Client: The target is a DUF1877 family protein from Hamadaea, possibly just one domain of it: MGILTDYFAATPAEAAACQEHGPLPTDLPQLAAKWVEPTILLGRLWAAVDGVKYNQRRHHGDEEMLEPSDEEGPWVIRIREECRAAIAGIPDERIPELAAKWSEAEEWMRPEPDWLAKLIPELRAVARAGIGDRAMYVWICL

The starting design is a 66-residue minibinder: NILRKLAKETYRLFLKLTRLVNNNDEVANEDAVKRVRTTLKIFMALAYIIDIIEGDDERRRRRRRR

Backbone model:
């Protein structure tokens, strides 16, 4: 049961429409991923981007869960704008270093730096698309 | 399936604890922050074990609910 974590860029109305089926059936900018938990694990990437020690209260990636929500999920969570901006701004030359740092997070069960290095530019593309009337969201399905 | 139910309940608890700790300075302390991280680690371990035992159902989960 890997946690499905589909990141996408959307307006609030588009994000609400993704509640039941996620972004996959849409043409929204998106990344279909697993295991990339938004609060702690995305926050650890954010702290690495900032070049500081991880602080959970400072670097939590989630902002707000869209309502109404089912107890069983799936859920849509808006990603904090500061987190989005940090990810959107990752330069290519930092990707290997950030992937290595991110792989050290203790919450991963089986981190692989090469997989994370491929994941970071895909997350960045979603983050860059989440501007203006759009924001960055994640669809979580257990 | 008891393992799946436990994993889902653990994740829901993680979400509740996270909202309490990250949004309320009065409850945010080192012990509370540690509990949030520990709850996620327990969930990740449960989800990983279930994935090994039952196999990947990613495509089915992406289609269910239509």

Where does it sit?

Consultant: Its three helices cover a site mixing nonpolar target residues, including Met1, Ile3, Trp35, Ile40, Trp75 and Leu142, with polar ones such as Gln56, Arg57, Asp62, Glu72 and Glu106. Every structure and outcome here is computed, with no experiment to confirm it.

Client: The first trial is R61N, in helix 3. Binder Arg61 hydrogen-bonds to the backbone of target Gly2 and Cys141 and lies against Leu4 and Leu142. Does this improve predicted binding?

Consultant: No, it is neither better nor worse. Asn61 makes no lasting contact, but binder Arg59 takes over the bond to target Cys141, which may compensate. The starting design remains the running best.

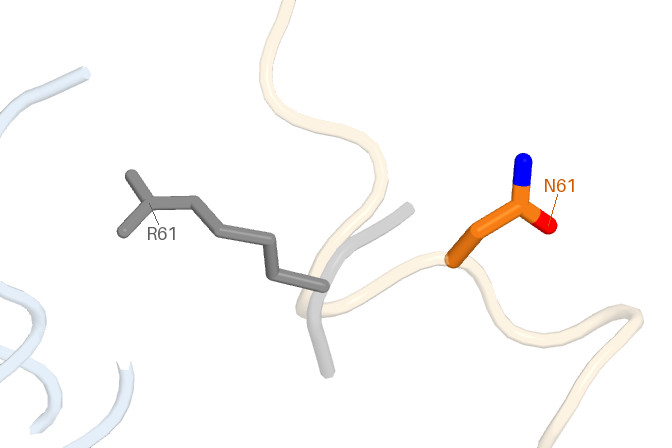
R61N, with the old binder overlaid on the new pose, the old side chain gray and the new orange; target residues would be blue, but none is near enough to draw. Here and below, any dashes link polar atoms that lie close in one sampled model; the description keeps to bonds found in a majority of the models.

Client: In helix 1, binder Phe14 rests on target Glu37 and Ile40. Would you keep F14R or drop it?

Consultant: Drop it; predicted binding suffers badly, and no reliable pose emerges. Despite the nearby glutamate, this spot probably needs a nonpolar surface that charged arginine cannot supply.

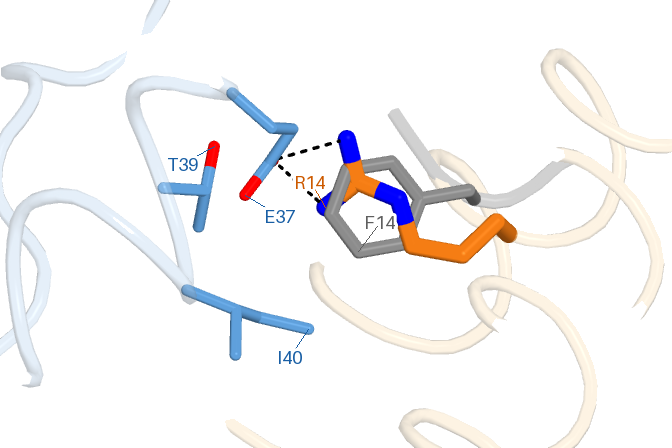
F14R beside target Glu37, Thr39 and Ile40.

Client: In helix 2, binder Val36 contacts target Gln56. True or false: with V36A, predicted binding falls below the running best.

Consultant: False; it holds about level. Alanine only grazes target Ile40 and Gln56, so valine's extra bulk seems to contribute little.

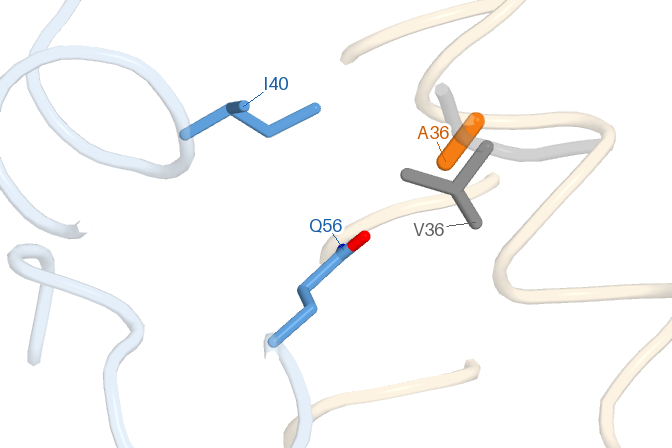
V36A with target Ile40 and Gln56.

Client: Binder Ala7 sits against target Met1. After A7V, is the binder expected to attach better?

Consultant: No, about as before. Valine hardly reaches target Met1, so the larger side chain apparently adds no useful packing.

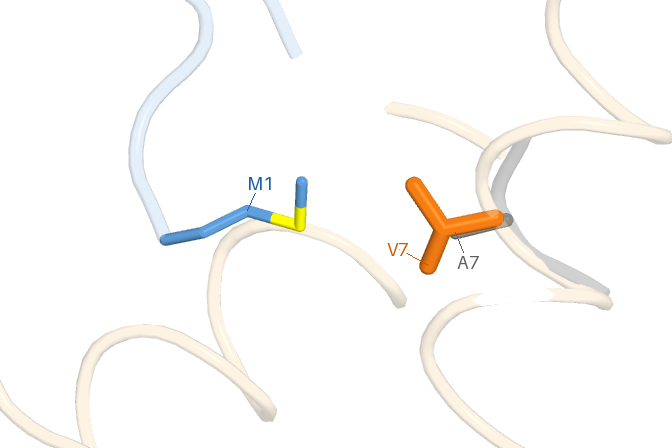
A7V near target Met1.

Client: Binder Glu58 leans on target Leu4 and Lys34. Is the E58L variant predicted to bind less or more avidly?

Consultant: About equally. Leu58 finds no stable partner, and binder Asp56 loses its salt bridge to target Lys34, while binder Arg59 reaches target Cys141. Helix 3 seems able to trade contacts cheaply.

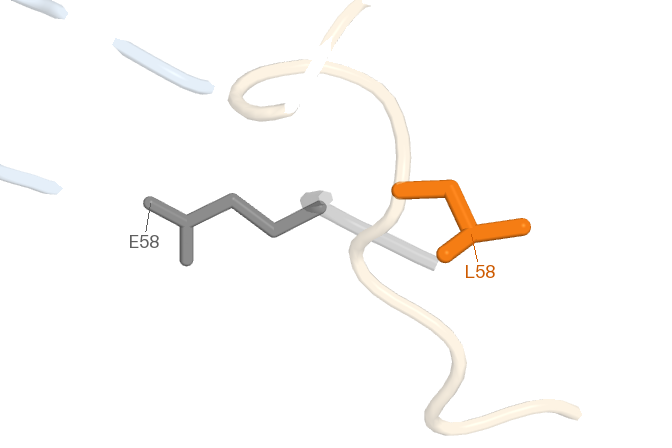
E58L, with the old binder overlaid on the new pose and no target residue near enough to draw.

Client: Binder Arg4 just brushes target Met1, and binder Arg19 brushes target Glu67. Would R4L with R19F tighten or loosen the modelled grip?

Consultant: Loosen it. Leu4 packs against target Met1, but Phe19 holds nothing, and binder Arg12 loses its salt bridge to target Glu72. Removing positive charge near an acidic surface may hurt, though neither mutation can be singled out.

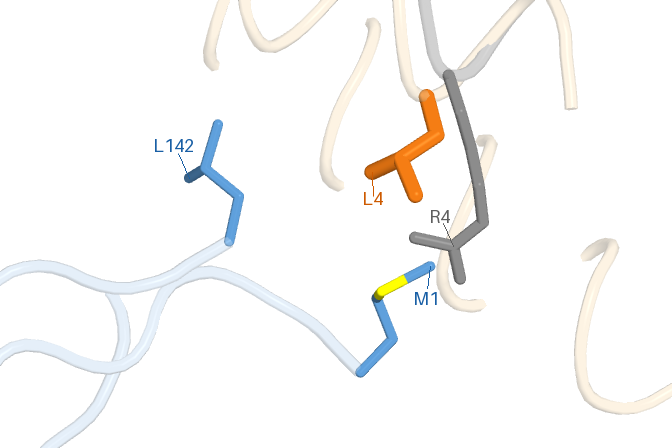
R4L with target Met1 and Leu142.

Client: Binder Arg12 forms salt bridges with target Glu71 and Glu72. Is R12Y a predicted improvement?

Consultant: No, nor a regression. Tyrosine lies against target Asp70, Glu71 and Trp75, so ring packing plausibly makes up for the lost charge pairing.

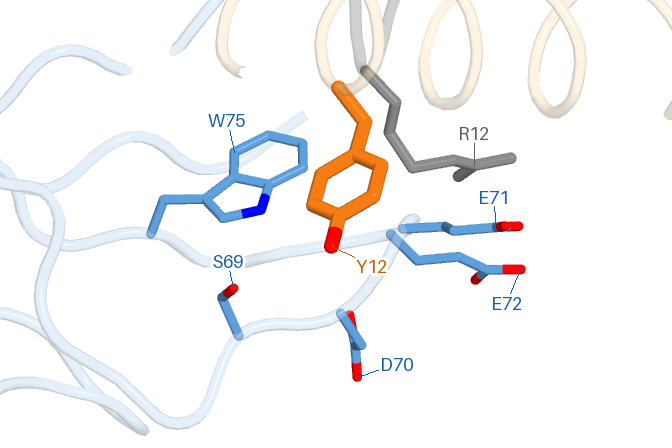
R12Y with target Ser69, Asp70, Glu71, Glu72 and Trp75.

Client: Binder Tyr11 nestles among target Ile3, Trp75, Ile140 and Leu142, while binder Arg64 has no regular partner. Keep or drop Y11P with R64Q?

Consultant: Drop it; the prediction is far worse, with no trustworthy pose. Proline is the likelier cause, since it removes the ring and tends to break helices, but the pairing leaves that unproven.

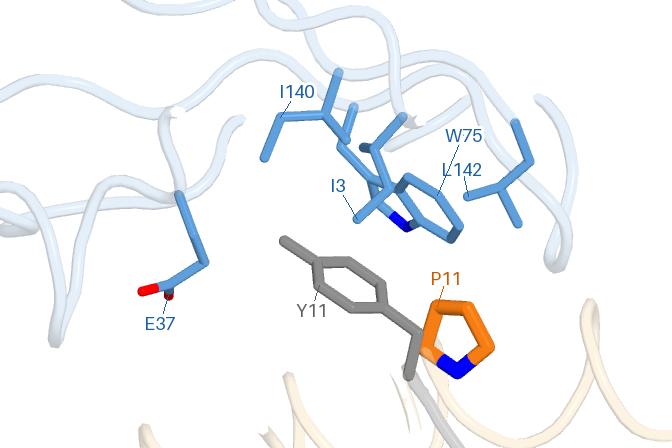
Y11P with target Ile3, Glu37, Trp75, Ile140 and Leu142.

Client: R12K with E58F replaces the binder arginine bridging target Glu71 and Glu72 and the glutamate on target Leu4 and Lys34. True or false: predicted binding declines.

Consultant: False; it is much the same. Lys12 preserves the salt bridges, as its positive charge would suggest, and Phe58 settles on target Met1. Both positions look tolerant.

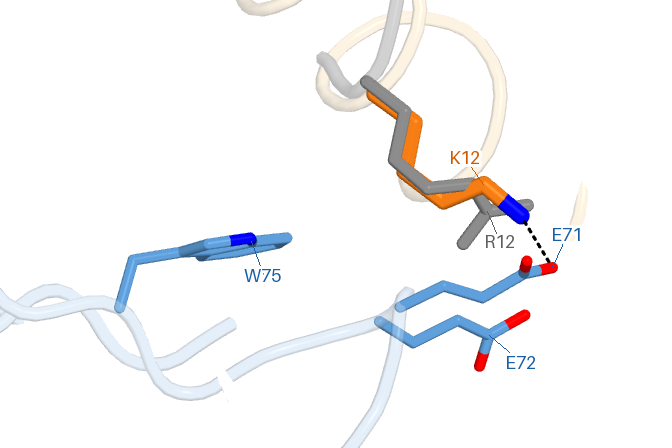
R12K with target Glu71, Glu72 and Trp75.

Client: Binder Met44 touches target Trp35 and Met109, and binder Tyr48 also touches Met109. After M44L with Y48V, does the modelled binder attach better?

Consultant: No, far less well. Both new residues touch target Trp35 and Met109, so local contacts don't explain it. Helix 1 loses contacts with target Met1, Ile3 and Glu72, hinting that the binder shifts.

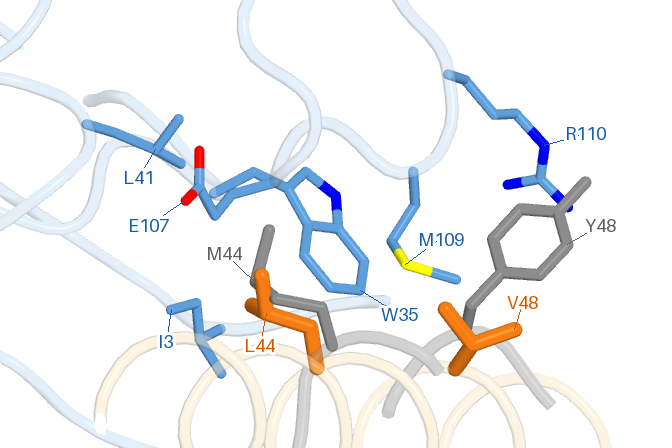
M44L and Y48V with target Ile3, Trp35, Leu41, Glu107, Met109 and Arg110.

Client: Binder Lys8 pairs with target Glu72 and lies along Met1 and Leu142; binder Glu58 meets target Leu4 and Lys34. With K8Y and E58N, is predicted binding less or more avid?

Consultant: Less avid. Tyr8 bonds to the backbone of target Glu72 and reaches Trp75, while Asn58 sits free. Binder Tyr11 loses target Ile3 and Leu142, and the salt bridges to Glu72 vanish. Since position 58 tolerates other changes, I suspect Tyr8 crowds its neighbour.

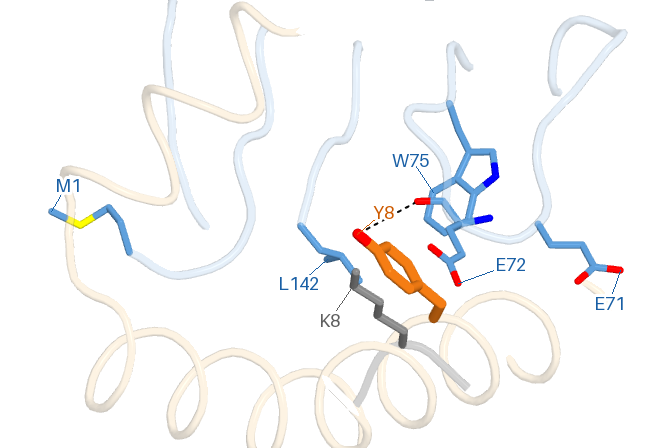
K8Y with target Met1, Glu71, Glu72, Trp75 and Leu142.

Client: Binder Tyr11 contacts target Ile3, Trp75, Ile140 and Leu142, and binder Thr18 contacts target Thr39. Would Y11F with T18H tighten or loosen the predicted grip?

Consultant: Tighten it, making this the running best. Phe11 keeps the same neighbours without a hydroxyl, which may suit that oily pocket. His18 retains target Thr39, reaches His60 and hydrogen-bonds to Asp62. Either mutation, or both, could be responsible.

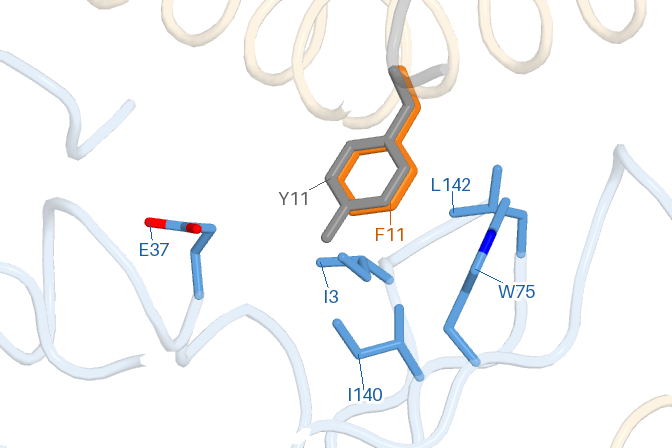
Y11F with target Ile3, Glu37, Trp75, Ile140 and Leu142.

Client: In that design, binder Arg37 touches target Ile40, hydrogen-bonds to Gln56 and pairs with Glu106, though it is near Arg44's like charge. Does R37Y improve the prediction?

Consultant: No, it is a large regression. Tyrosine packs against target Ile40 and Tyr54 but gives up the hydrogen bond and salt bridge. Those polar links apparently outweigh any relief from repulsion.

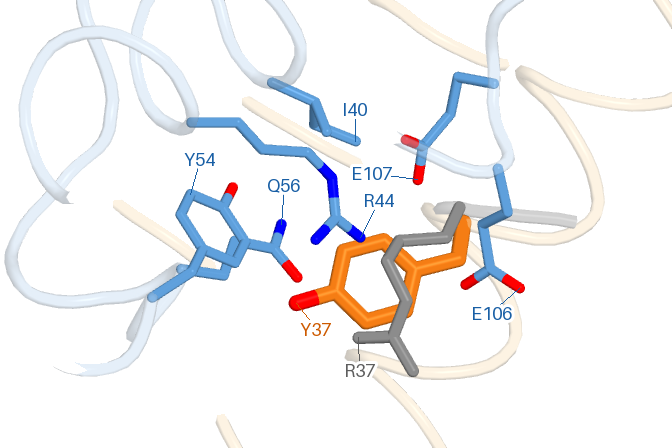
R37Y with target Ile40, Arg44, Tyr54, Gln56, Glu106 and Glu107.

Client: Binder Val36 now only skims target Ile40 and Gln56. Keep or drop V36W?

Consultant: Drop it; predicted binding suffers. Tryptophan presses on both, but binder Asp25 and Ala28 lose target Arg57, and binder Val33 loses its backbone bond to target Gln56. With alanine tolerated earlier, excess bulk probably pushes this target loop away.

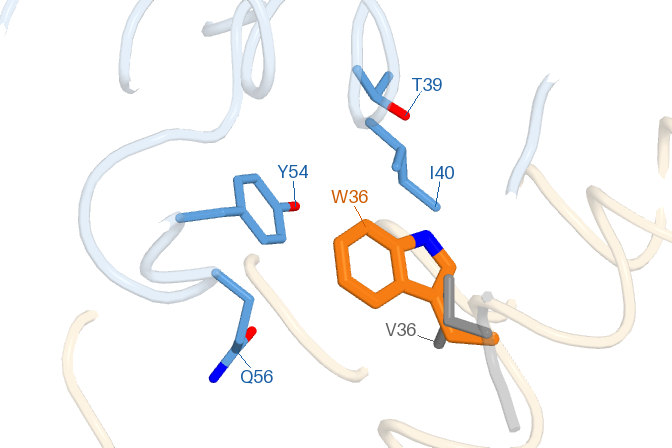
V36W with target Thr39, Ile40, Tyr54 and Gln56.

Client: Binder Val33 has that backbone bond and packs against target Gln56 and Arg57. True or false: V33Q is predicted to bind less well than the running best.

Consultant: False; it is predicted to bind better and becomes the running best, retaining Y11F and T18H. Gln33 keeps the same contacts, so they don't explain the gain. Glutamine may suit these polar neighbours, and it favors helices more than valine does.

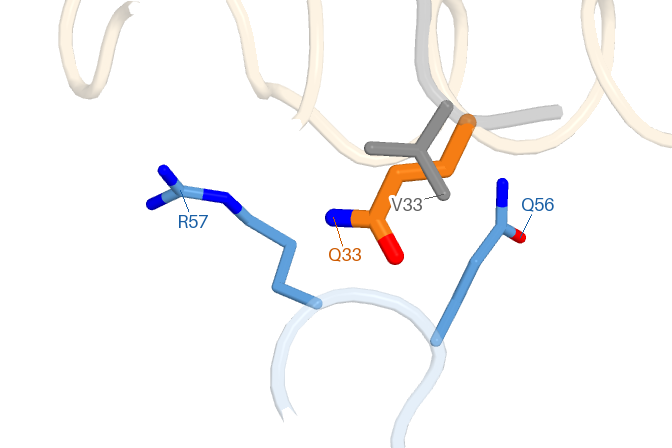
V33Q with target Gln56 and Arg57.

Client: Binder Asn22 touches target His60, and binder Met44 now touches just target Trp35. After N22R with M44Q, is attachment expected to be better?

Consultant: No, about as before. Arg22 adds a salt bridge to target Asp62 and a backbone bond to Arg57, while Gln44 stays on target Trp35. Exposed salt bridges often earn little, or the mutations may offset each other.

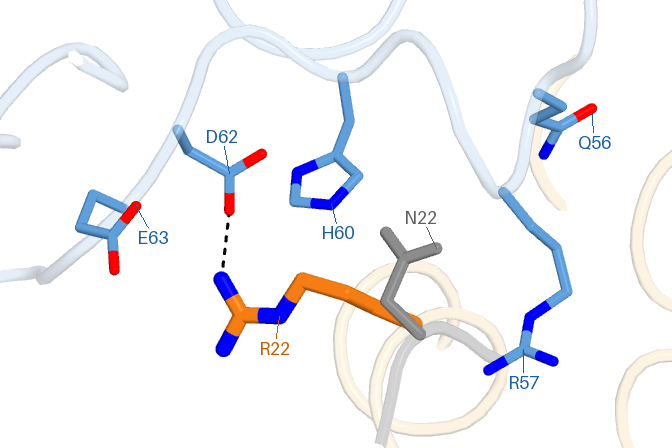
N22R with target Gln56, Arg57, His60, Asp62 and Glu63.

Client: N29T changes a binder loop residue with no consistent contact, and M44L changes the methionine on target Trp35. Together, is modelled binding less or more avid?

Consultant: About equally avid. Thr29 stays free and Leu44 still meets target Trp35. That points to Y48V in the earlier loss with M44L, although the backgrounds differ.

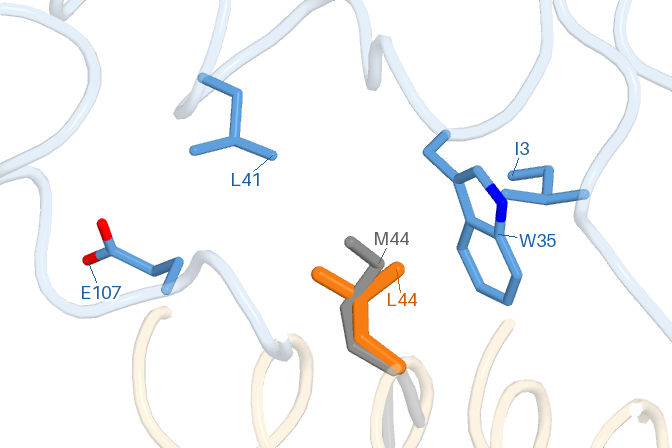
M44L with target Ile3, Trp35, Leu41 and Glu107.

Client: Which design comes out best overall?

Consultant: The one carrying Y11F, T18H and V33Q, with a confidently modelled interface and far better predicted binding than the start: NILRKLAKETFRLFLKLHRLVNNNDEVANEDAQKRVRTTLKIFMALAYIIDIIEGDDERRRRRRRR

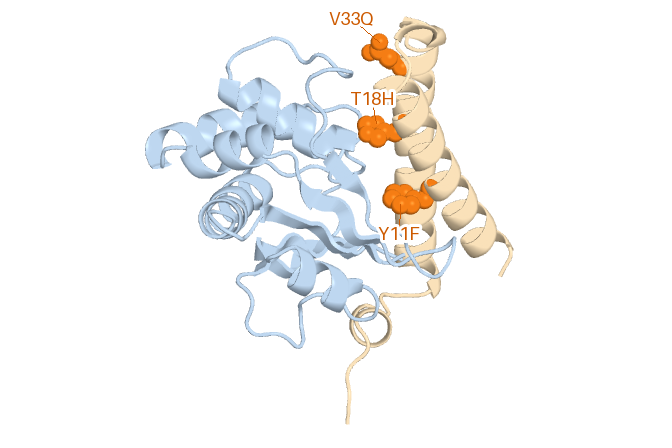
The final complex, with the target pale blue, the binder pale orange and side chains differing from the start as orange spheres.

Client: What does this target want from a binder?

Consultant: The predictions favor an aromatic core on helix 1: binder Phe11 among target Ile3, Trp75, Ile140 and Leu142, and binder Phe14 against target Glu37 and Ile40. Around it they favor polar side chains, with binder His18 reaching target Asp62, binder Gln33 beside target Gln56 and Arg57, and binder Arg37 linking target Gln56 and Glu106. The support for Phe11 and His18 comes only as a pair.

Binder Lys8 near target Glu72 and binder Tyr48 on target Met109 look worth keeping, also on evidence from paired mutations. Binder positions 7, 12, 44, 58 and 61 appear more forgiving, and 36 is best kept small. The predictions argue against arginine at binder position 14, tryptophan at 36, tyrosine at 37 and probably proline at 11. A new contact seems to be worth little if it displaces those already holding the interface.